Engineer: The target is ClpS from Actinomycetes, an adapter protein of the ATP-dependent Clp protease. The site is a mostly helical surface, and the binder is a nanobody.

Target: MTAESAPGTRSQAQVLERPQTTRRWCTVVHDDPVNTMSYVTWVFRSYFGFSKAVARARMLEVHTRGRAVVSRGARERMEVDVAAMHSYGLRATLEPLGADGEPGSDPAGAGA

Starting nanobody: EVQLVESGGGVVQPGGSLRLSCAASGFTFRDFWAYWYRQAAGIERELIASINDEGITNYVDSVKGRFTISRDNSENTMYLQMNSLRAEDTGLYYCAAIDRSLGSFDRRLYWGQGTLVTVSS

Predicted starting complex, target first:
Amino acid sequence: MTAESAPGTRSQAQVLERPQTTRRWCTVVHDDPVNTMSYVTWVFRSYFGFSKAVARARMLEVHTRGRAVVSRGARERMEVDVAAMHSYGLRATLEPLGADGEPGSDPAGAGA
Amino acid sequence: EVQLVESGGGVVQPGGSLRLSCAASGFTFRDFWAYWYRQAAGIERELIASINDEGITNYVDSVKGRFTISRDNSENTMYLQMNSLRAEDTGLYYCAAIDRSLGSFDRRLYWGQGTLVTVSS
């Protein structure tokens, strides 16, 4: 069941037996010197709908590790999430996921 | 039902301008964040411009300074003004929107069907 010229082709996971060729992506928020921990937590709750505990955990990951994955999915949707983070004034990037489901894991084609 | 319809595509020479429109129906555009995507032949569709409900915009580097996204909530319409067009801007242009009035975890992305822009000498 191929998407008949429809956009958003990632939805076929529920209905198709076609080989999966869609790369998984993620939105990564990076630490920055301007935004407070409470503001970042508020953004994560407000945009993503995270619980207080999850939002704080992601914010702490940004603060202590310099970065955190805040969403995963199809590239087009992650582009939306990245643009949203930018509109809130946060630093964010679109990154491909490696075989382990994490950014920055070895994506070197041959070593996938 | 939410519908997005693009218009304004066409053939232009390099250096020329086009204005794309995205008319929305089935919702009040005021509550939506809106986007333009571009798809060139043989390339994955890419987000090129966004505008949120407060009018804050973002652009990818390849279109900054040349393209301007805007919205007119009274007409339920979003626009993309494209200036200084280049051959690499050729492609199918999609508008998209996300309903921010729903819960934050219900972030369905609605799509238009696309309008073709061809930049050729």

With each chain numbered sequentially, not by an antibody scheme, how do they meet?

Analyst: All structures and binding effects here are computed estimates, not measurements. The binder's framework meets target Arg75, Glu76 and Glu79, while its CDR loops reach target Tyr47, Arg77, Val80, Ala84, Ser87 and Tyr88.

Engineer: Binder Trp33, in CDR1, rests against target Tyr47, Ala84 and Tyr88. What does p.Trp33Ile do?

Analyst: It gives a predicted loss against the parent, meaning the best design so far. The mutant has no reliable placement. Isoleucine probably cannot cover the surface that the broad indole ring does.

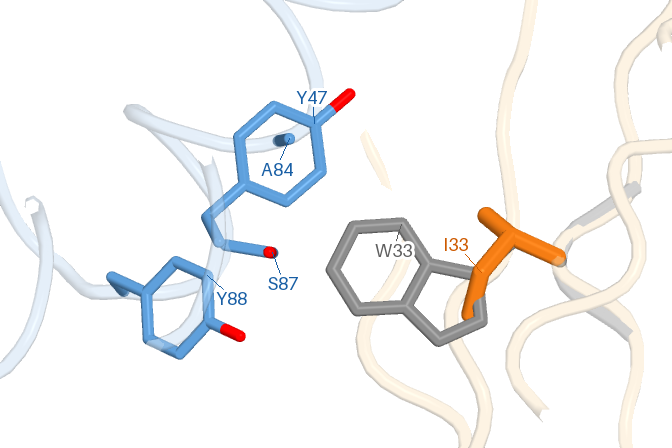
The p.Trp33Ile mutant is overlaid on the parent's pose, with the old side chain gray, the new one orange, and target Tyr47, Ala84, Ser87 and Tyr88 blue. Dashes in these pictures mark polar contacts in a single prediction; the description keeps to bonds found in a majority of the models.

Engineer: In CDR3, binder Arg107 hydrogen-bonds through its backbone to target Arg77. What about p.Arg107Leu?

Analyst: The predicted loss is large, and the docking becomes uncertain. Leucine could make a backbone bond too, so arginine's length or charge may be what holds the loop in place.

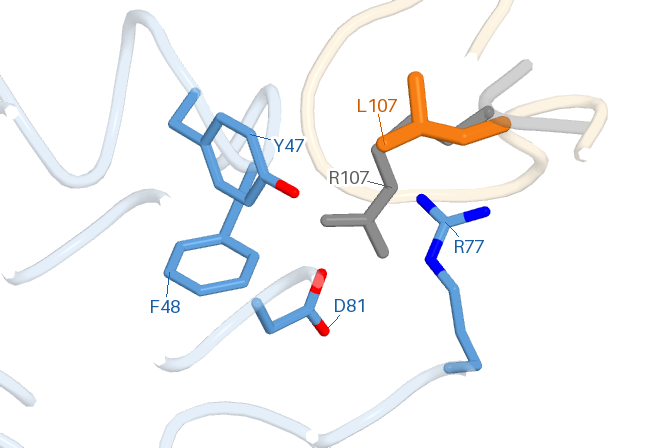
The p.Arg107Leu mutant is laid on the parent's pose, near target Tyr47, Phe48, Arg77 and Asp81.

Engineer: And p.Trp33Val, replacing the binder's ring against target Tyr47, Ala84 and Tyr88?

Analyst: A large predicted loss, with no dependable pose. Valine is smaller than isoleucine and presumably leaves more of the patch uncovered.

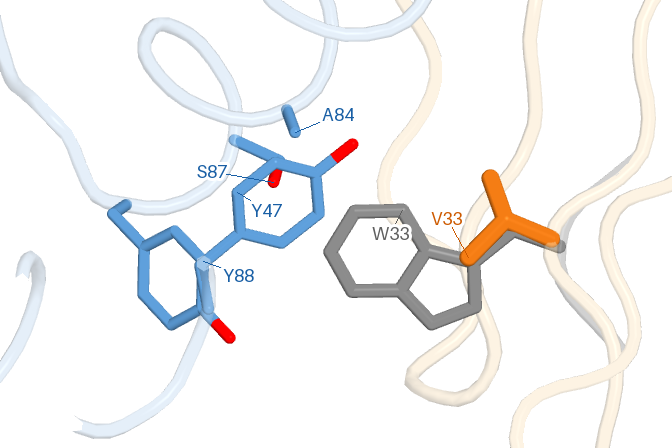
Target Tyr47, Ala84, Ser87 and Tyr88 appear around p.Trp33Val, overlaid on the parent's pose.

Engineer: Binder Ser50, in CDR2, grazes target Ala83. How does p.Ser50Asp fare?

Analyst: It brings a large predicted loss, and the complex cannot be modelled with confidence. A carboxylate beside alanine's methyl group may lose water without finding a compensating partner.

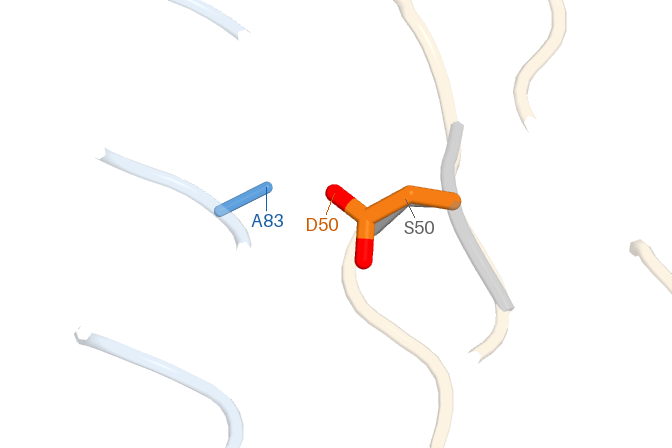
The p.Ser50Asp mutant is set on the parent's pose beside target Ala83.

Engineer: Binder Ser104, in CDR3, brushes target Tyr47, Phe48 and Gly49. What follows from p.Ser104Pro?

Analyst: A predicted gain, so this mutant becomes the parent. Proline settles against target Phe48 and Gly49, where a helix gives way to a loop. Its ring probably adds nonpolar contact and may stiffen CDR3.

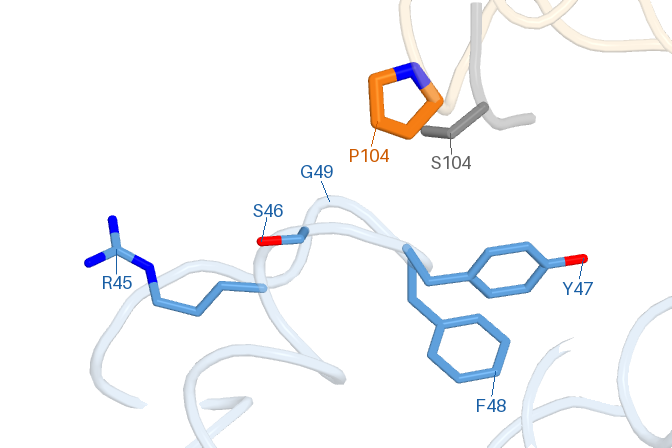
The p.Ser104Pro mutation is shown with target Ser46, Tyr47, Phe48 and Gly49.

Engineer: What if p.Trp33Phe changes the binder's ring that lies on target Tyr47, Ala84 and Tyr88?

Analyst: That is a large predicted loss. Phenylalanine keeps target Ala84 and Tyr88 but misses Tyr47. Binder Tyr35 picks up target Ala83, and binder Asn52 gains hydrogen bonds to target Ser87, without making up the difference. Aromatic character seems insufficient without tryptophan's reach.

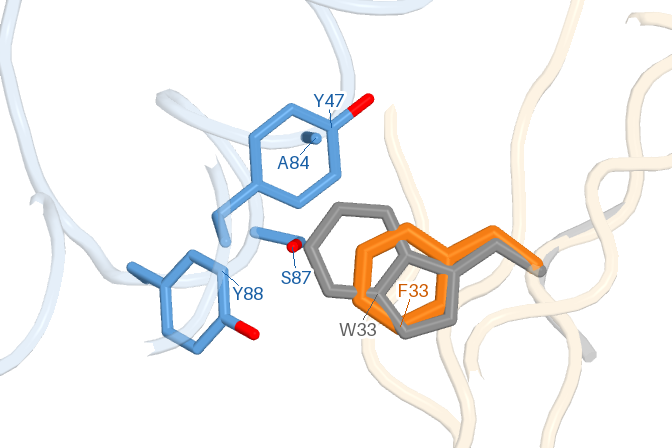
The parent is laid on the p.Trp33Phe pose, with target Tyr47, Ala84, Ser87 and Tyr88.

Engineer: Binder Asn58, in CDR2, hydrogen-bonds to target Ser87. What happens with p.Asn58Met?

Analyst: The mutant suffers a large predicted loss and has no trustworthy pose. Methionine's long, flexible chain may fit poorly here, though the contacts do not establish a cause.

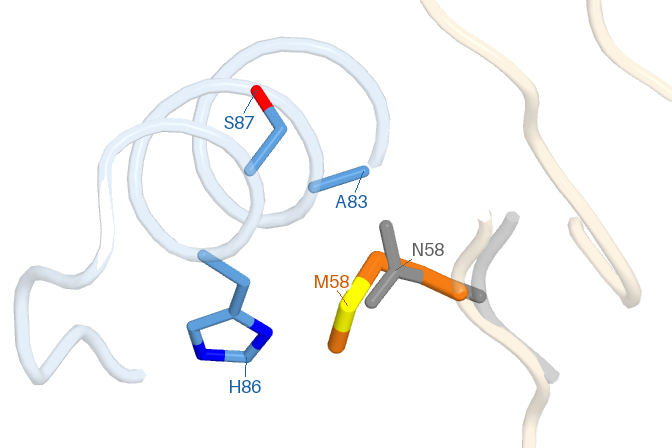
Target Ala83, His86 and Ser87 are drawn beside p.Asn58Met.

Engineer: In this parent, Arg100 of CDR3 leans on target Tyr47. What about p.Arg100Ile?

Analyst: It yields a predicted gain and is carried forward. Isoleucine makes no consistent target contact, but the binder shifts and its Pro104 now also meets target Tyr47. The benefit may be indirect, through how CDR3 sits.

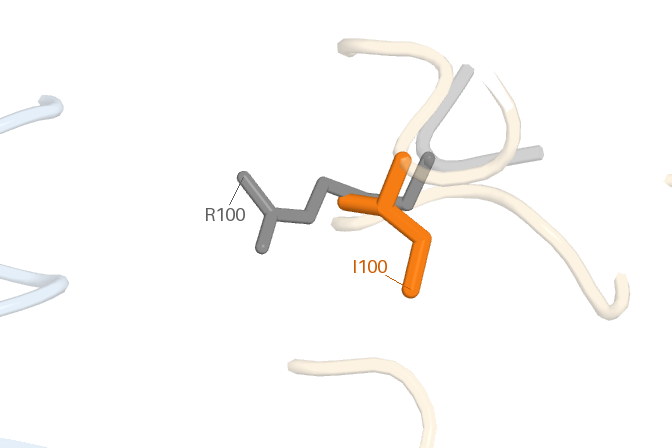
The parent is laid on the p.Arg100Ile pose, with no target residue close enough to draw.

Engineer: Binder Trp33 still covers target Tyr47, Ala84 and Tyr88. How does p.Trp33Val do in the new parent?

Analyst: Again there is a large predicted loss and no reliable placement. The CDR3 mutations apparently do not relieve the need for the large ring.

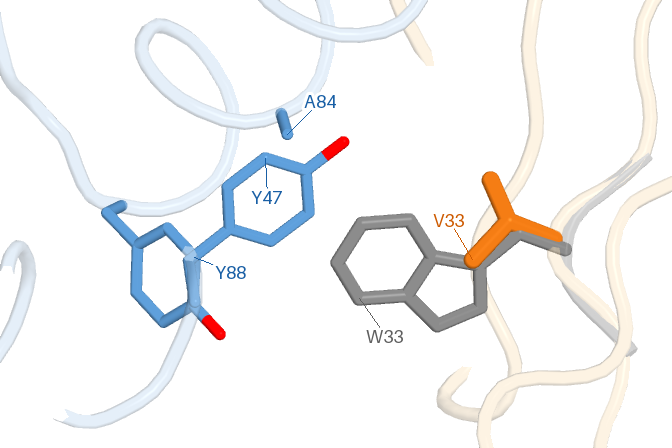
The p.Trp33Val mutant is overlaid on this parent's pose, with target Tyr47, Ala84 and Tyr88.

Engineer: Binder Asn52, in CDR2, only skims target Ser87. What does p.Asn52Ser do?

Analyst: A predicted loss results. Serine has no lasting contact, and the binder moves. Its Trp33 trades target Tyr47 for Ser87, its Ile100 reaches target Tyr47, and its Leu109 leaves target Glu76. Asparagine may help position its neighbours.

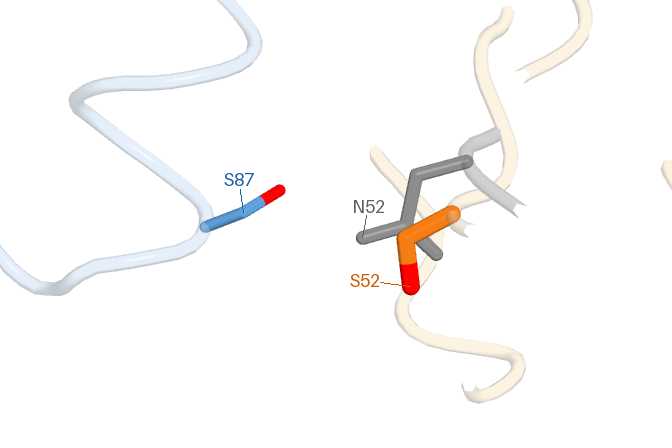
The p.Asn52Ser mutation appears beside target Ser87.

Engineer: Binder Ala34, in CDR1, has no consistent contact with the target. And p.Ala34Met?

Analyst: This is a predicted gain, and the mutant becomes the parent. The pose shifts, but methionine makes no regular contact either, so the contacts do not explain it. It might alter packing within the nanobody, next to its Trp33 and Tyr35.

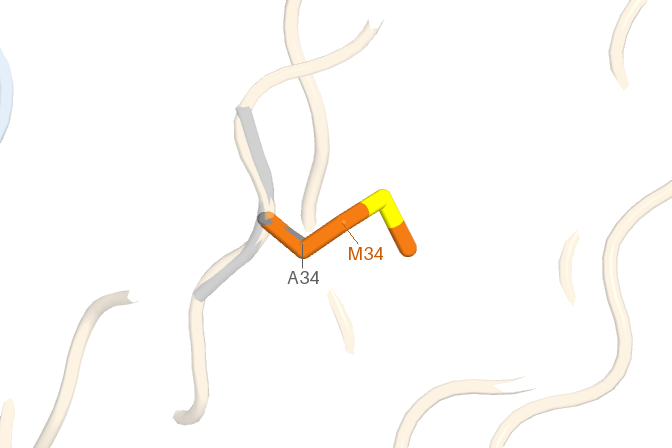
The parent is laid on the p.Ala34Met pose, with no target residue near enough to show.

Engineer: Binder Phe105, in CDR3, lightly touches target Phe48 and Gly49. What comes of p.Phe105Arg?

Analyst: Predicted binding is essentially unchanged, and the parent stays. The binder shifts, with arginine just grazing target Gly49. Tolerance of such different chemistry suggests a peripheral position.

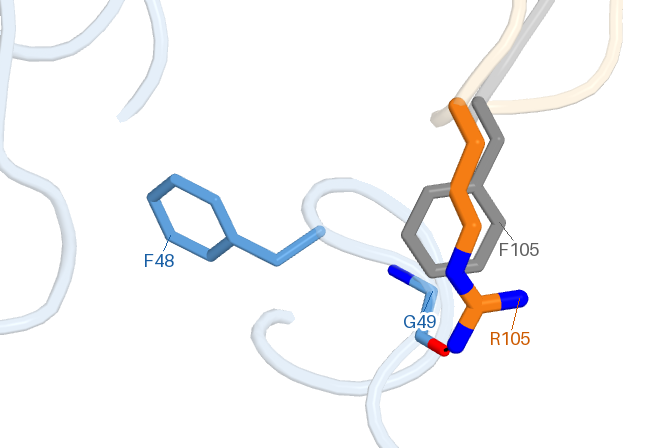
Target Phe48 and Gly49 are shown with p.Phe105Arg.

Engineer: How about p.Asn58Tyr, where the binder's asparagine hydrogen-bonds to target Ser87?

Analyst: The prediction is about level, so the mutation is not kept. In an adjusted pose, tyrosine lies against target Ala83 and His86, and binder Ile98 meets target Val80. The new packing may offset the missing bond.

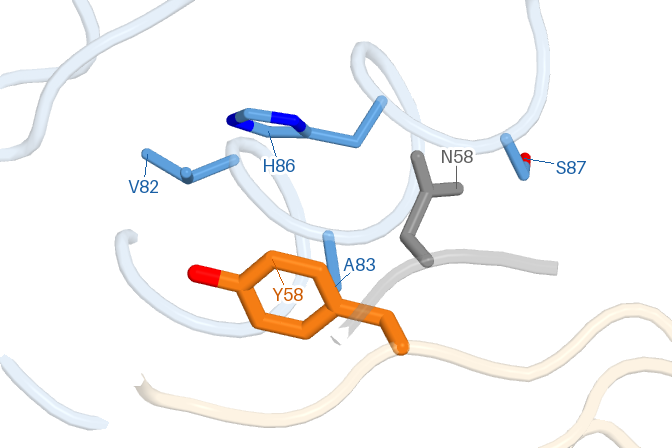
The p.Asn58Tyr mutation is drawn with target Val82, Ala83, His86 and Ser87.

Engineer: And p.Asn58Thr, replacing that same hydrogen-bond partner of target Ser87?

Analyst: Neither a predicted gain nor a loss, and the parent stands. Threonine rests on target Ser87, while the binder moves and its Pro104 loses target Tyr47. The hydrogen bond itself appears dispensable in this parent.

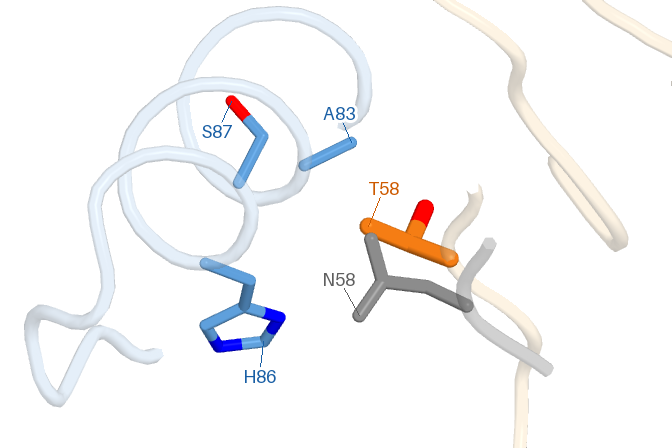
Target Ala83, His86 and Ser87 accompany p.Asn58Thr.

Engineer: Binder Asn52 still makes only faint contact with target Ser87. What does p.Asn52Leu give?

Analyst: A large predicted loss. Leucine also just skims target Ser87, but binder Ile56 loses its packing on that serine and binder Asn58 its hydrogen bond. As with the serine mutant, the effects appear at other positions, suggesting that asparagine's shape and polarity help organize this region.

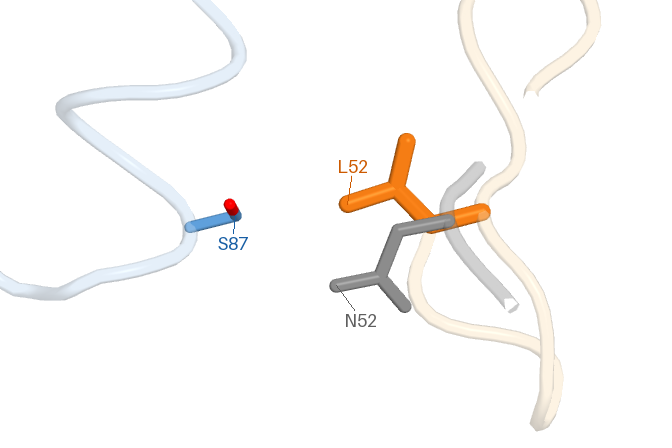
The p.Asn52Leu mutation is shown next to target Ser87.

Engineer: Binder Arg107 now hydrogen-bonds to the backbone of target Tyr47 and, through its own backbone, to target Arg77. What about p.Arg107Gln?

Analyst: The mutation causes a large predicted loss. Glutamine bonds to target Arg77 but not Tyr47, and the pose changes. Binder Asn58 and Ile98 gain contact with target His86 and Arg77 respectively, while binder Arg45 loses its salt bridge to target Glu76. Together with the leucine mutant, this suggests that arginine's reach and charge help anchor the binder.

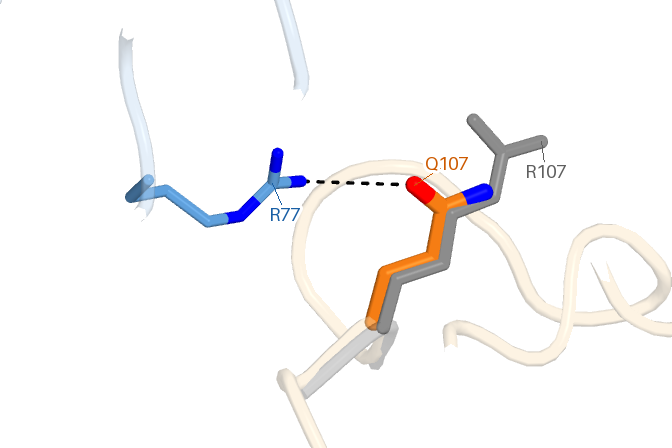
The parent is laid on the p.Arg107Gln pose, beside target Arg77.

Engineer: Which design ranks highest overall?

Analyst: The one carrying p.Ala34Met, p.Arg100Ile and p.Ser104Pro. It shows a large predicted gain over the start, and its interface is modelled with confidence.

Its sequence: EVQLVESGGGVVQPGGSLRLSCAASGFTFRDFWMYWYRQAAGIERELIASINDEGITNYVDSVKGRFTISRDNSENTMYLQMNSLRAEDTGLYYCAAIDISLGPFDRRLYWGQGTLVTVSS

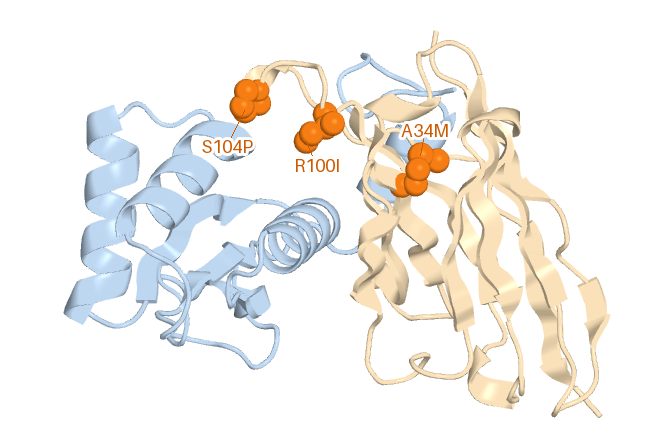
The whole final complex shows the target in pale blue and the binder in pale orange, with side chains that differ from the start as orange spheres.

Engineer: So what does this target want from a binder?

Analyst: The predictions favor a broad tryptophan ring at binder position 33, spanning target Tyr47, Ala84 and Tyr88, and arginine at 107, linking target Tyr47 and Arg77. They also favor proline at binder position 104, against target Tyr47, Phe48 and Gly49. Asparagine at binder position 52, methionine at 34 and isoleucine at 100 seem to help indirectly.

In the modelled framework, binder Tyr37, Arg45 and Trp111 gather around target Glu76, and binder Leu47 meets target Glu79. From the loops, binder Tyr35 and Leu109 cover target Val80, and binder Ile56 rests on target Ser87. No mutant tests those binder residues.

Binder position 58 tolerates tyrosine or threonine, and 105 tolerates arginine. The predictions argue against smaller side chains at binder position 33, aspartate at 50, serine or leucine at 52, methionine at 58, and leucine or glutamine at 107.